# Side-chain replacements in a minibinder against RuvC

The target was the bacterial crossover junction endodeoxyribonuclease RuvC.

Target sequence: MRVIGIDPGTIVCGYGIVEKGPRNTLAHIHSGEIKLKQKSTLQDRLKAVYDSLGSTIEEYSPDHLCLEKIFYHKSIRAAMTLGSVRGIVLLLAAEHNLPLFEYNSTELKMALTGYGRAEKGQVQEMVKIVLNLKTSHPKMSLDCSDALALCICHLNSMNNRM

Starting binder sequence: SPPTPAERLERLAKVFLDLPFGNSPVDEVAQLVFDVYKKWFTPEDREALGLGDEEVKEKLKRIIRRLLQ

This is the structural model for those sequences.
């Protein structure tokens, strides 16, 4: 089973693809970021998300799509922008007939660290360990690590549901 | 209520068994958990456990064996 995780943001949208192989192994297939220029119009940013994630879905053919649940934001503008980005992701899920799953931050932290109040750096460290990423190079940002954590959390929850 | 350092150690070991490490030899899983423990537990947490490094490794092996039963 191959899963795409998406961590939408107003400045950066992180995504990652993890595949569950034989003997419950988890393999990193691909990950990346969509950098949303601060001075770009909202429609240009949404188009960039749509085009980049659409191409990634077509290339890697994931079976499921995972998102982090929206947190409460102090800024209504930021919340609306995140809602718009999430709308593009939902549209892509519908277009590609991908089942959609959502997880909150506590669920991710519990699954990766056993502690619901873990630091983001601790989650990132577990993602690297689980995916056997030999070098923790600058290629994997914190935004990609959250997307990869979604994948791991989901694939682990699928094991426990059976 | 917040978990004790001993409870946190056990939960950490359980994470490694729920993830793709559960088929690995006990000593390998225990070493992976130990390496993370050393990074994440504060000196205060480690003092509260009252165990030296080798004692923590042996405790982890016992926890892992119990959880695999």
């Amino acid at each position: 089973m191959r899963v795409i995780g998406i961590d939408p943001g107003t400045i950066v949208c992180g995504y990652g693809i993890v595949e569950k192989g034989p003997r419950n192994t988890l393999a990193h297939i691909h990950s990346g970021e969509i950098k949303l220029k601060q001075k770009s119009t909202l429609q240009d940013r949404l188009k960039a998300v749509y085009d980049s994630l659409g191409s990634t879905i077509e290339e890697y053919s994931p079976d499921h799509l995972c998102l982090e649940k929206i947190f409460y934001h102090k800024s209504i503008r930021a919340a609306m922008t995140l809602g718009s980005v999430r709308g593009i992701v939902l549209l892509l899920a519908a277009e590609h007939n991908l089942p959609l799953f959502e997880y909150n931050s506590t669920e991710l932290k519990m699954a990766l660290t056993g502690y619901g109040r873990a630091e983001k750096g601790q989650v990132q460290e577990m993602v690297k360990i689980v995916l056997n990423l030999k070098t923790s190079h600058p290629k994997m940002s914190l935004d990609c690590s959250d997307a990869l954590a979604l994948c791991i959390c989901h694939l682990n929850s699928m094991n426990n549901r059976m | 209520s917040p978990p004790t350092p001993a409870e946190r150690l056990e939960r950490l070991a359980k994470v490694f068994l729920d993830l793709p490490f559960g088929n690995s030899p006990v000593d390998e899983v225990a070493q992976l958990v130990f390496d993370v423990y050393k990074k994440w537990f504060t000196p205060e947490d480690r003092e509260a456990l009252g165990l030296g490094d080798e004692e923590v490794k042996e405790k982890l092996k016992r926890i892992i064996r119990r959880l695999l039963q």

All structures and binding outcomes described here came from computed predictions, not from measurement.

## Round 1: V15I and P20F

Replacing V15 in the binder's first helix with isoleucine, and P20 in the following loop with phenylalanine, made the modelled interaction much weaker. V15 had rested against target L112 and T113, and P20 against target L26 and V130. The variant could not be placed reliably, so crowding by the larger side chains was only a possible cause. The starting design remained the running best.

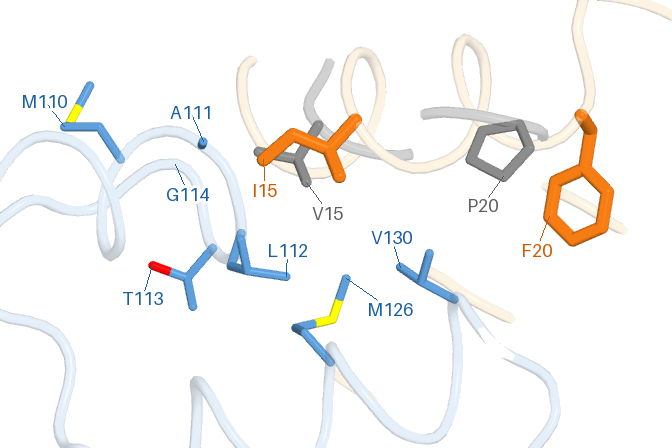
V15I and P20F near target L112, T113 and V130, with old side chains in gray, new ones in orange and target residues in blue. The close-ups each come from a single predicted structure, whose polar contacts are dashed; a bond that most other predictions lack is treated as absent in the text.

## Round 2: L19I and F21I

L19I in helix 1 and F21I in the loop were together predicted to destabilize the complex. Binder residue 19 kept target V130 but exchanged N156 for I129, while residue 21, formerly against target I129 and V130, had no lasting partner. Isoleucine is still hydrophobic, so shape or reach probably mattered. Neither replacement was kept.

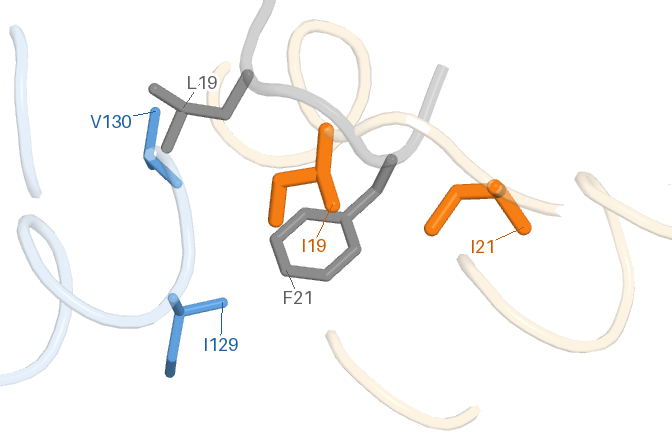
L19I and F21I beside target I129 and V130, with the old binder superimposed on the new pose.

## Round 3: Q31E

Q31E, in binder helix 2, left the modelled interaction essentially unchanged. Neither glutamine nor glutamate engaged the target consistently, which may explain why the added charge mattered so little. It was not carried forward.

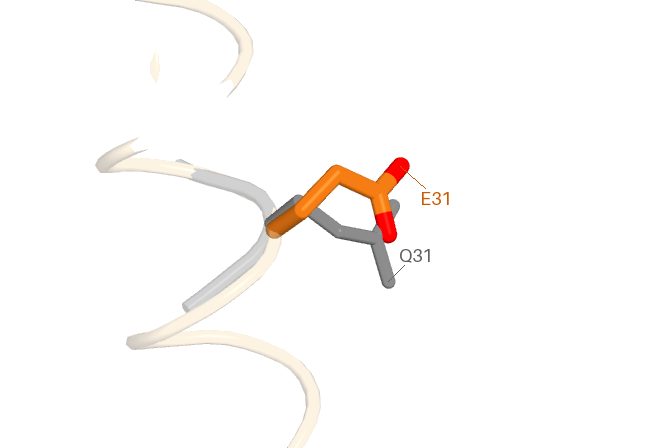
Q31E, with no target residue near enough to be shown.

## Round 4: W40S

With W40S in helix 2, the modelled interaction became far weaker. The tryptophan had covered target T113, Q122, E125 and M126 and hydrogen-bonded to E125. No dependable binding arrangement emerged with serine, which was presumably too small to cover that surface, and W40 stayed.

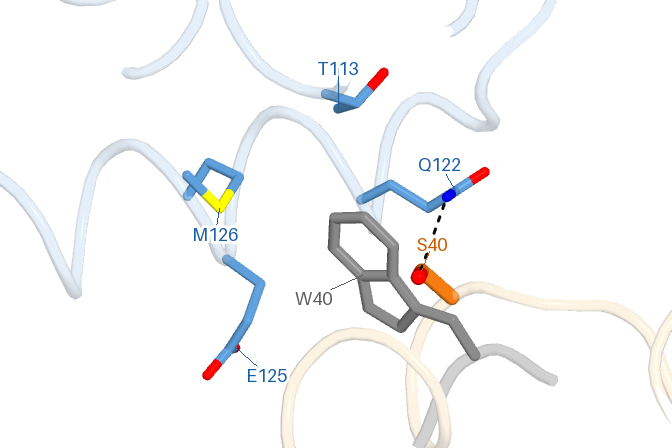
W40S beside target T113, Q122, E125 and M126.

## Round 5: V26T and W40F

The helix 2 replacements V26T and W40F were predicted to stabilize the complex, and both entered the running best. F40 lay against target Q122, E125 and M126 and made a backbone hydrogen bond to Q122. Tryptophan's hydrogen bond to target E125 and contact with T113 thus appeared dispensable. Binder residue 26 had no regular target partner before or after, making W40F the likelier contributor, although it was not tested alone.

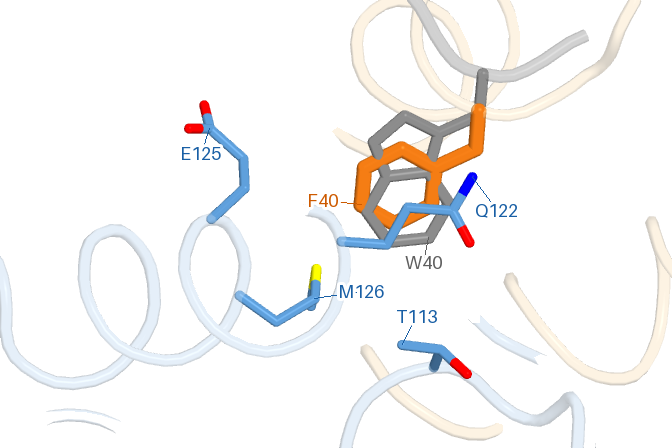
W40F among target T113, Q122, E125 and M126.

## Round 6: V36I and F40S

Combining V36I with F40S, both in helix 2, greatly weakened the modelled interaction. Binder V36 and F40 had both leaned on target M126, and the variant, which had no trustworthy placement, was discarded. The earlier result with serine suggested that losing the ring was enough, leaving the effect of V36I unknown.

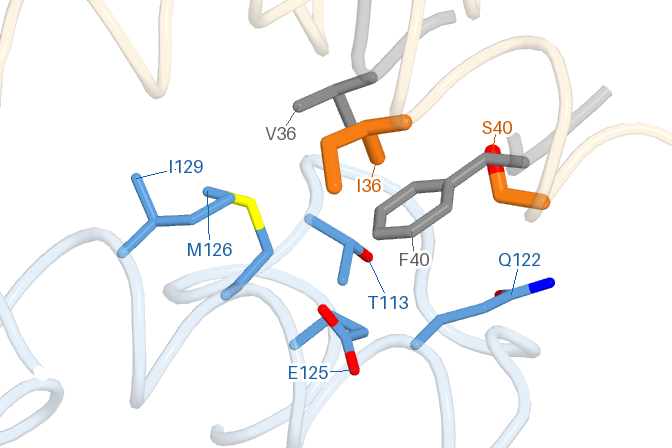
V36I and F40S near target Q122, E125, M126 and I129.

## Round 7: L19M and F40M

Methionine in both helices, as L19M and F40M, was predicted to destabilize the complex severely. M19 kept target V130 and added L112, whereas M40 touched target T113 and Q122 but lost E125, M126 and the backbone hydrogen bond. A flexible chain may have been a poor substitute for a flat ring. The pair was dropped.

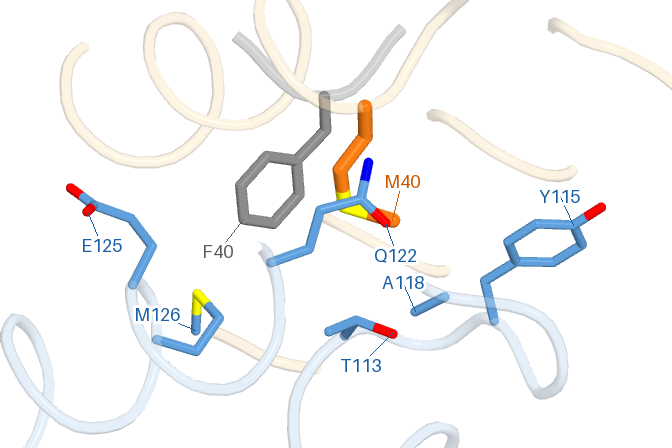
F40M with target T113, Q122, E125 and M126.

## Round 8: P2F and F40L

P2F in the N-terminal loop, paired with F40L, gave a much weaker modelled interaction and was not retained. F2 settled against target R117, which proline had only grazed. L40 preserved the backbone hydrogen bond to target Q122 and contacted T113, Q122 and M126, but no longer E125. Hydrophobicity alone seemed insufficient at position 40, though P2F might have shared the blame.

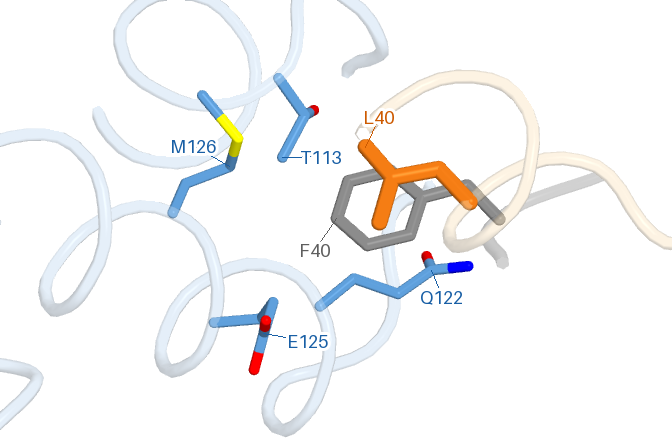
F40L beside target T113, Q122, E125 and M126.

## Round 9: K39T

The single helix 2 replacement K39T was predicted to destabilize the complex strongly. Lysine had formed a salt bridge with target E125, which short, neutral threonine cannot reproduce. That loss was a plausible cause, although the variant's position on the target was too uncertain to inspect. K39 was retained.

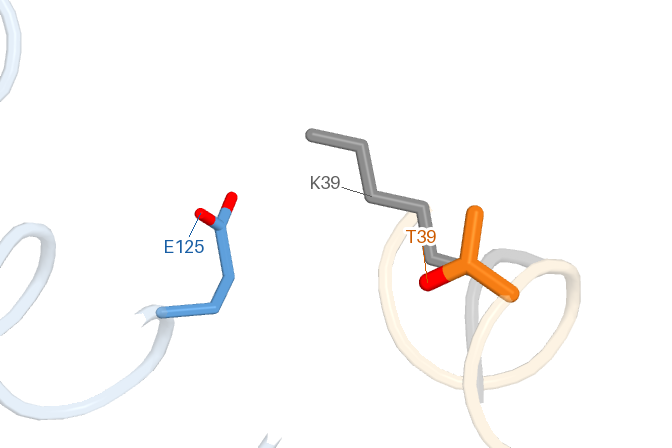
K39T next to target E125.

## Round 10: F16K and L19Y

When helix 1 received F16K and L19Y, the modelled interaction weakened sharply. F16 had contacted target M126, and L19 target V130. A charge or a bulky phenol could have been costly against these nonpolar residues, but no reliable complex was obtained to tell which. Both replacements were set aside.

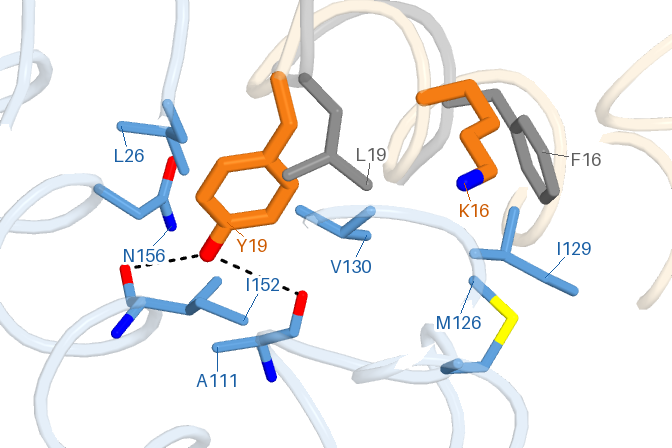
F16K and L19Y near target M126, I129, V130 and N156.

## Round 11: L19Q and N23L

L19Q, together with N23L in the loop, made little difference to the predicted stability of the complex. Q19 stayed against target V130 and hydrogen-bonded to N156, while binder L23 lay along target R23, which asparagine had scarcely reached. Position 19 therefore seemed able to accept a polar group with a suitable partner, unless N23L masked a loss. The running best was unchanged.

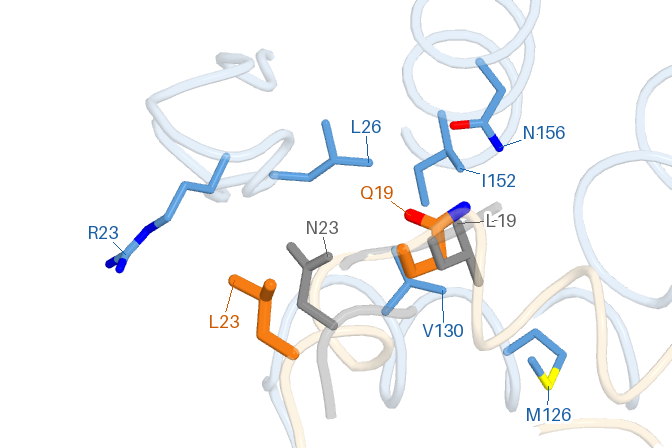
Binder L19Q and N23L with target R23, V130 and N156.

## Round 12: D18R and P20A

With D18R in helix 1 and P20A in the loop, the modelled interaction grew stronger, and this variant became the running best. R18 only brushed target N156 and N160, but A20 sat against target V130, which proline had merely skimmed. Binder F16 also gained target I129, and binder L19 gained target L112 and I152. The helix may have seated more closely on this hydrophobic patch, though neither replacement could be credited separately.

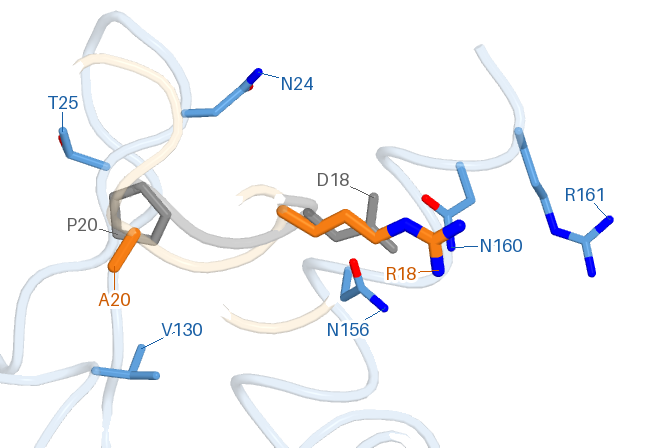
D18R and P20A near target V130, N156 and N160.

## Round 13: L19G and F40I

For L19G with F40I, a large destabilization was predicted. L19 had nestled among target L112, V130, I152 and N156, and F40 against target Q122, E125 and M126. Removing one side chain and the other's ring probably undermined both patches. The variant found no convincing placement and was rejected.

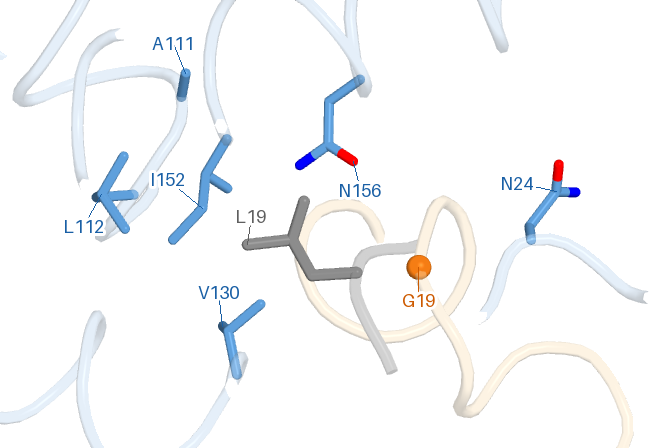
L19G amid target L112, V130, I152 and N156.

## Round 14: R8V

R8V, early in helix 1, made the modelled interaction far weaker. Arginine had lain against target Y115, which the shorter valine hardly reached. Despite some new contacts elsewhere, binder L19 lost target L112, binder F21 lost target I129, and the backbone hydrogen bond to target Q122 disappeared. R8, which was kept, may thus have helped to orient the whole binder.

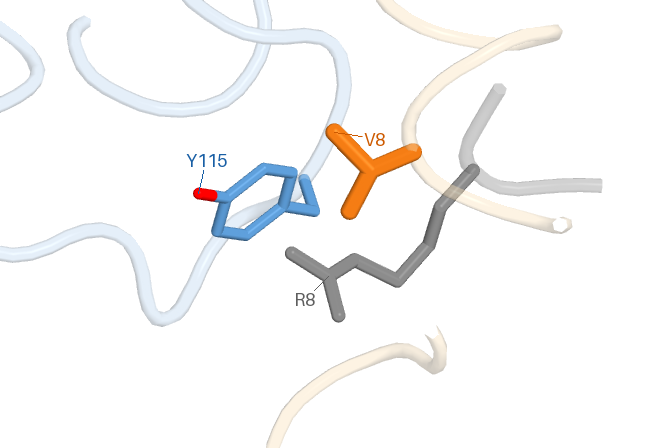
R8V beside target Y115.

## Round 15: L68R

L68R, in helix 4 near the C-terminus, was predicted to stabilize the complex and joined the running best. Neither leucine nor arginine made persistent contact with the target, so the contacts did not explain the gain.

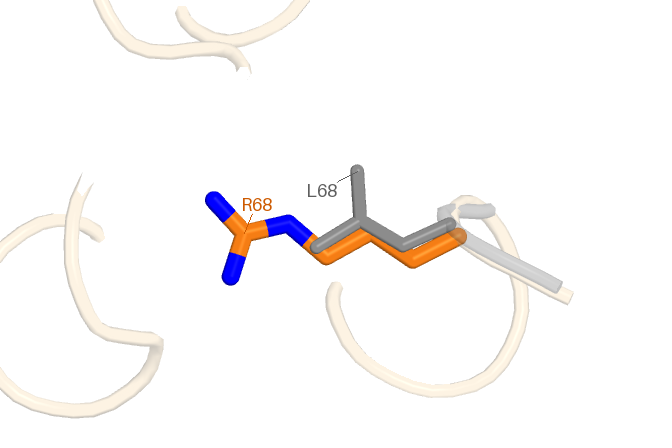
L68R, with no target residue close enough to appear.

## Round 16: K39E and F40Y

The adjacent helix 2 replacements K39E and F40Y weakened the modelled interaction and were not adopted. Reversing the charge removed a likely repulsion from target K134, but turned the salt bridge with target E125 into a meeting of negative charges. Y40 hydrogen-bonded to the backbone of target G121 and left M126. The setback was milder than that of K39T, perhaps because tyrosine and new contacts from binder L12 and V36 partly compensated.

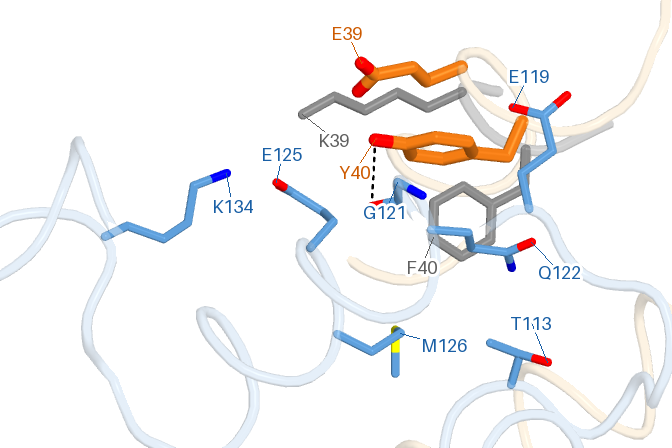
K39E and F40Y with target G121, E125, M126 and K134.

## Round 17: A20M and N23Q

Introducing A20M and N23Q into the loop was predicted to destabilize the complex greatly. M20 reached target I129 as well as V130, while binder Q23 only grazed target R23. Binder F16 and F21, however, both lost target I129, and binder L19 lost target L112. Methionine may have gained its contact by displacing its neighbours. The running best stood.

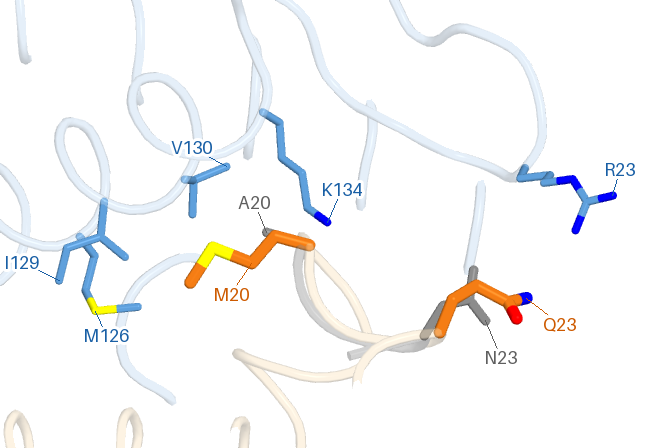
Binder A20M and N23Q near target R23, I129 and V130.

## Round 18: L19F and F40Q

After L19F and F40Q, the modelled interaction was much weaker, and neither was kept. F19 held target V130 and I152 and gained L26, but gave up L112 and N156. Binder R18 lost a hydrogen bond to target N156, and binder A20 parted from target V130. Q40 hydrogen-bonded to target Q122 but no longer covered E125 or M126. Extra bulk at position 19 and the missing ring at position 40 could both have contributed.

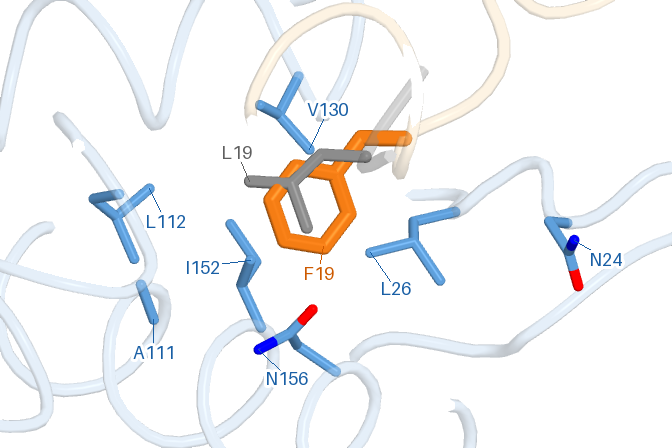
L19F among target L26, L112, V130, I152 and N156.

## What the predictions favored

The best design overall carried D18R, P20A, V26T, W40F and L68R. Its interface was confidently predicted, and its modelled interaction was far stronger than that of the starting design.

Final binder sequence: SPPTPAERLERLAKVFLRLAFGNSPTDEVAQLVFDVYKKFFTPEDREALGLGDEEVKEKLKRIIRRLRQ

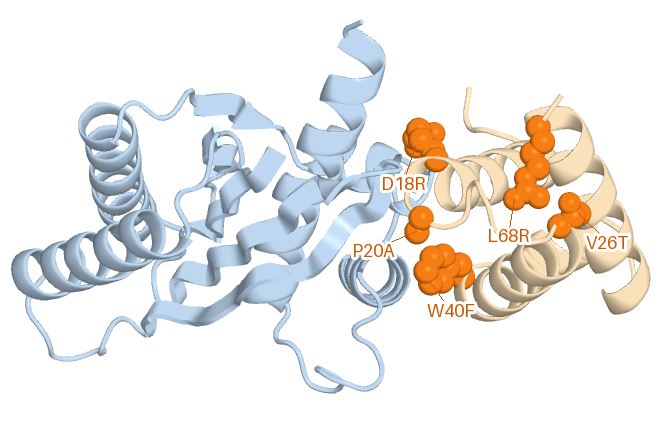
The final complex, with the target in pale blue, the binder in pale orange and the side chains that differ from the start as orange spheres.

The predictions favored a hydrophobic face on helix 1 and the following loop, where binder V15, F16, L19, A20 and F21 met target L112, T113, M126, I129, V130 and I152. Leucine suited position 19, although glutamine was tolerated alongside N23L, and small alanine suited position 20 in company with R18. Arginines bordered this face, with binder R8 against target Y115, R11 against target G114 and R18 hydrogen-bonded to target N156.

On helix 2, the models preferred lysine at position 39, opposite target E125, and phenylalanine at position 40, across target Q122, E125 and M126. Arginine at position 68 was also favored, for no evident structural reason.

The clearest changes to avoid, each tested alone, were a short side chain in place of R8, of K39 or of the ring at position 40. On the less direct evidence of paired replacements, the predictions also disfavored other nonaromatic residues at binder position 40, a charge at 16, glycine or an aromatic ring at 19, and bulk at 20.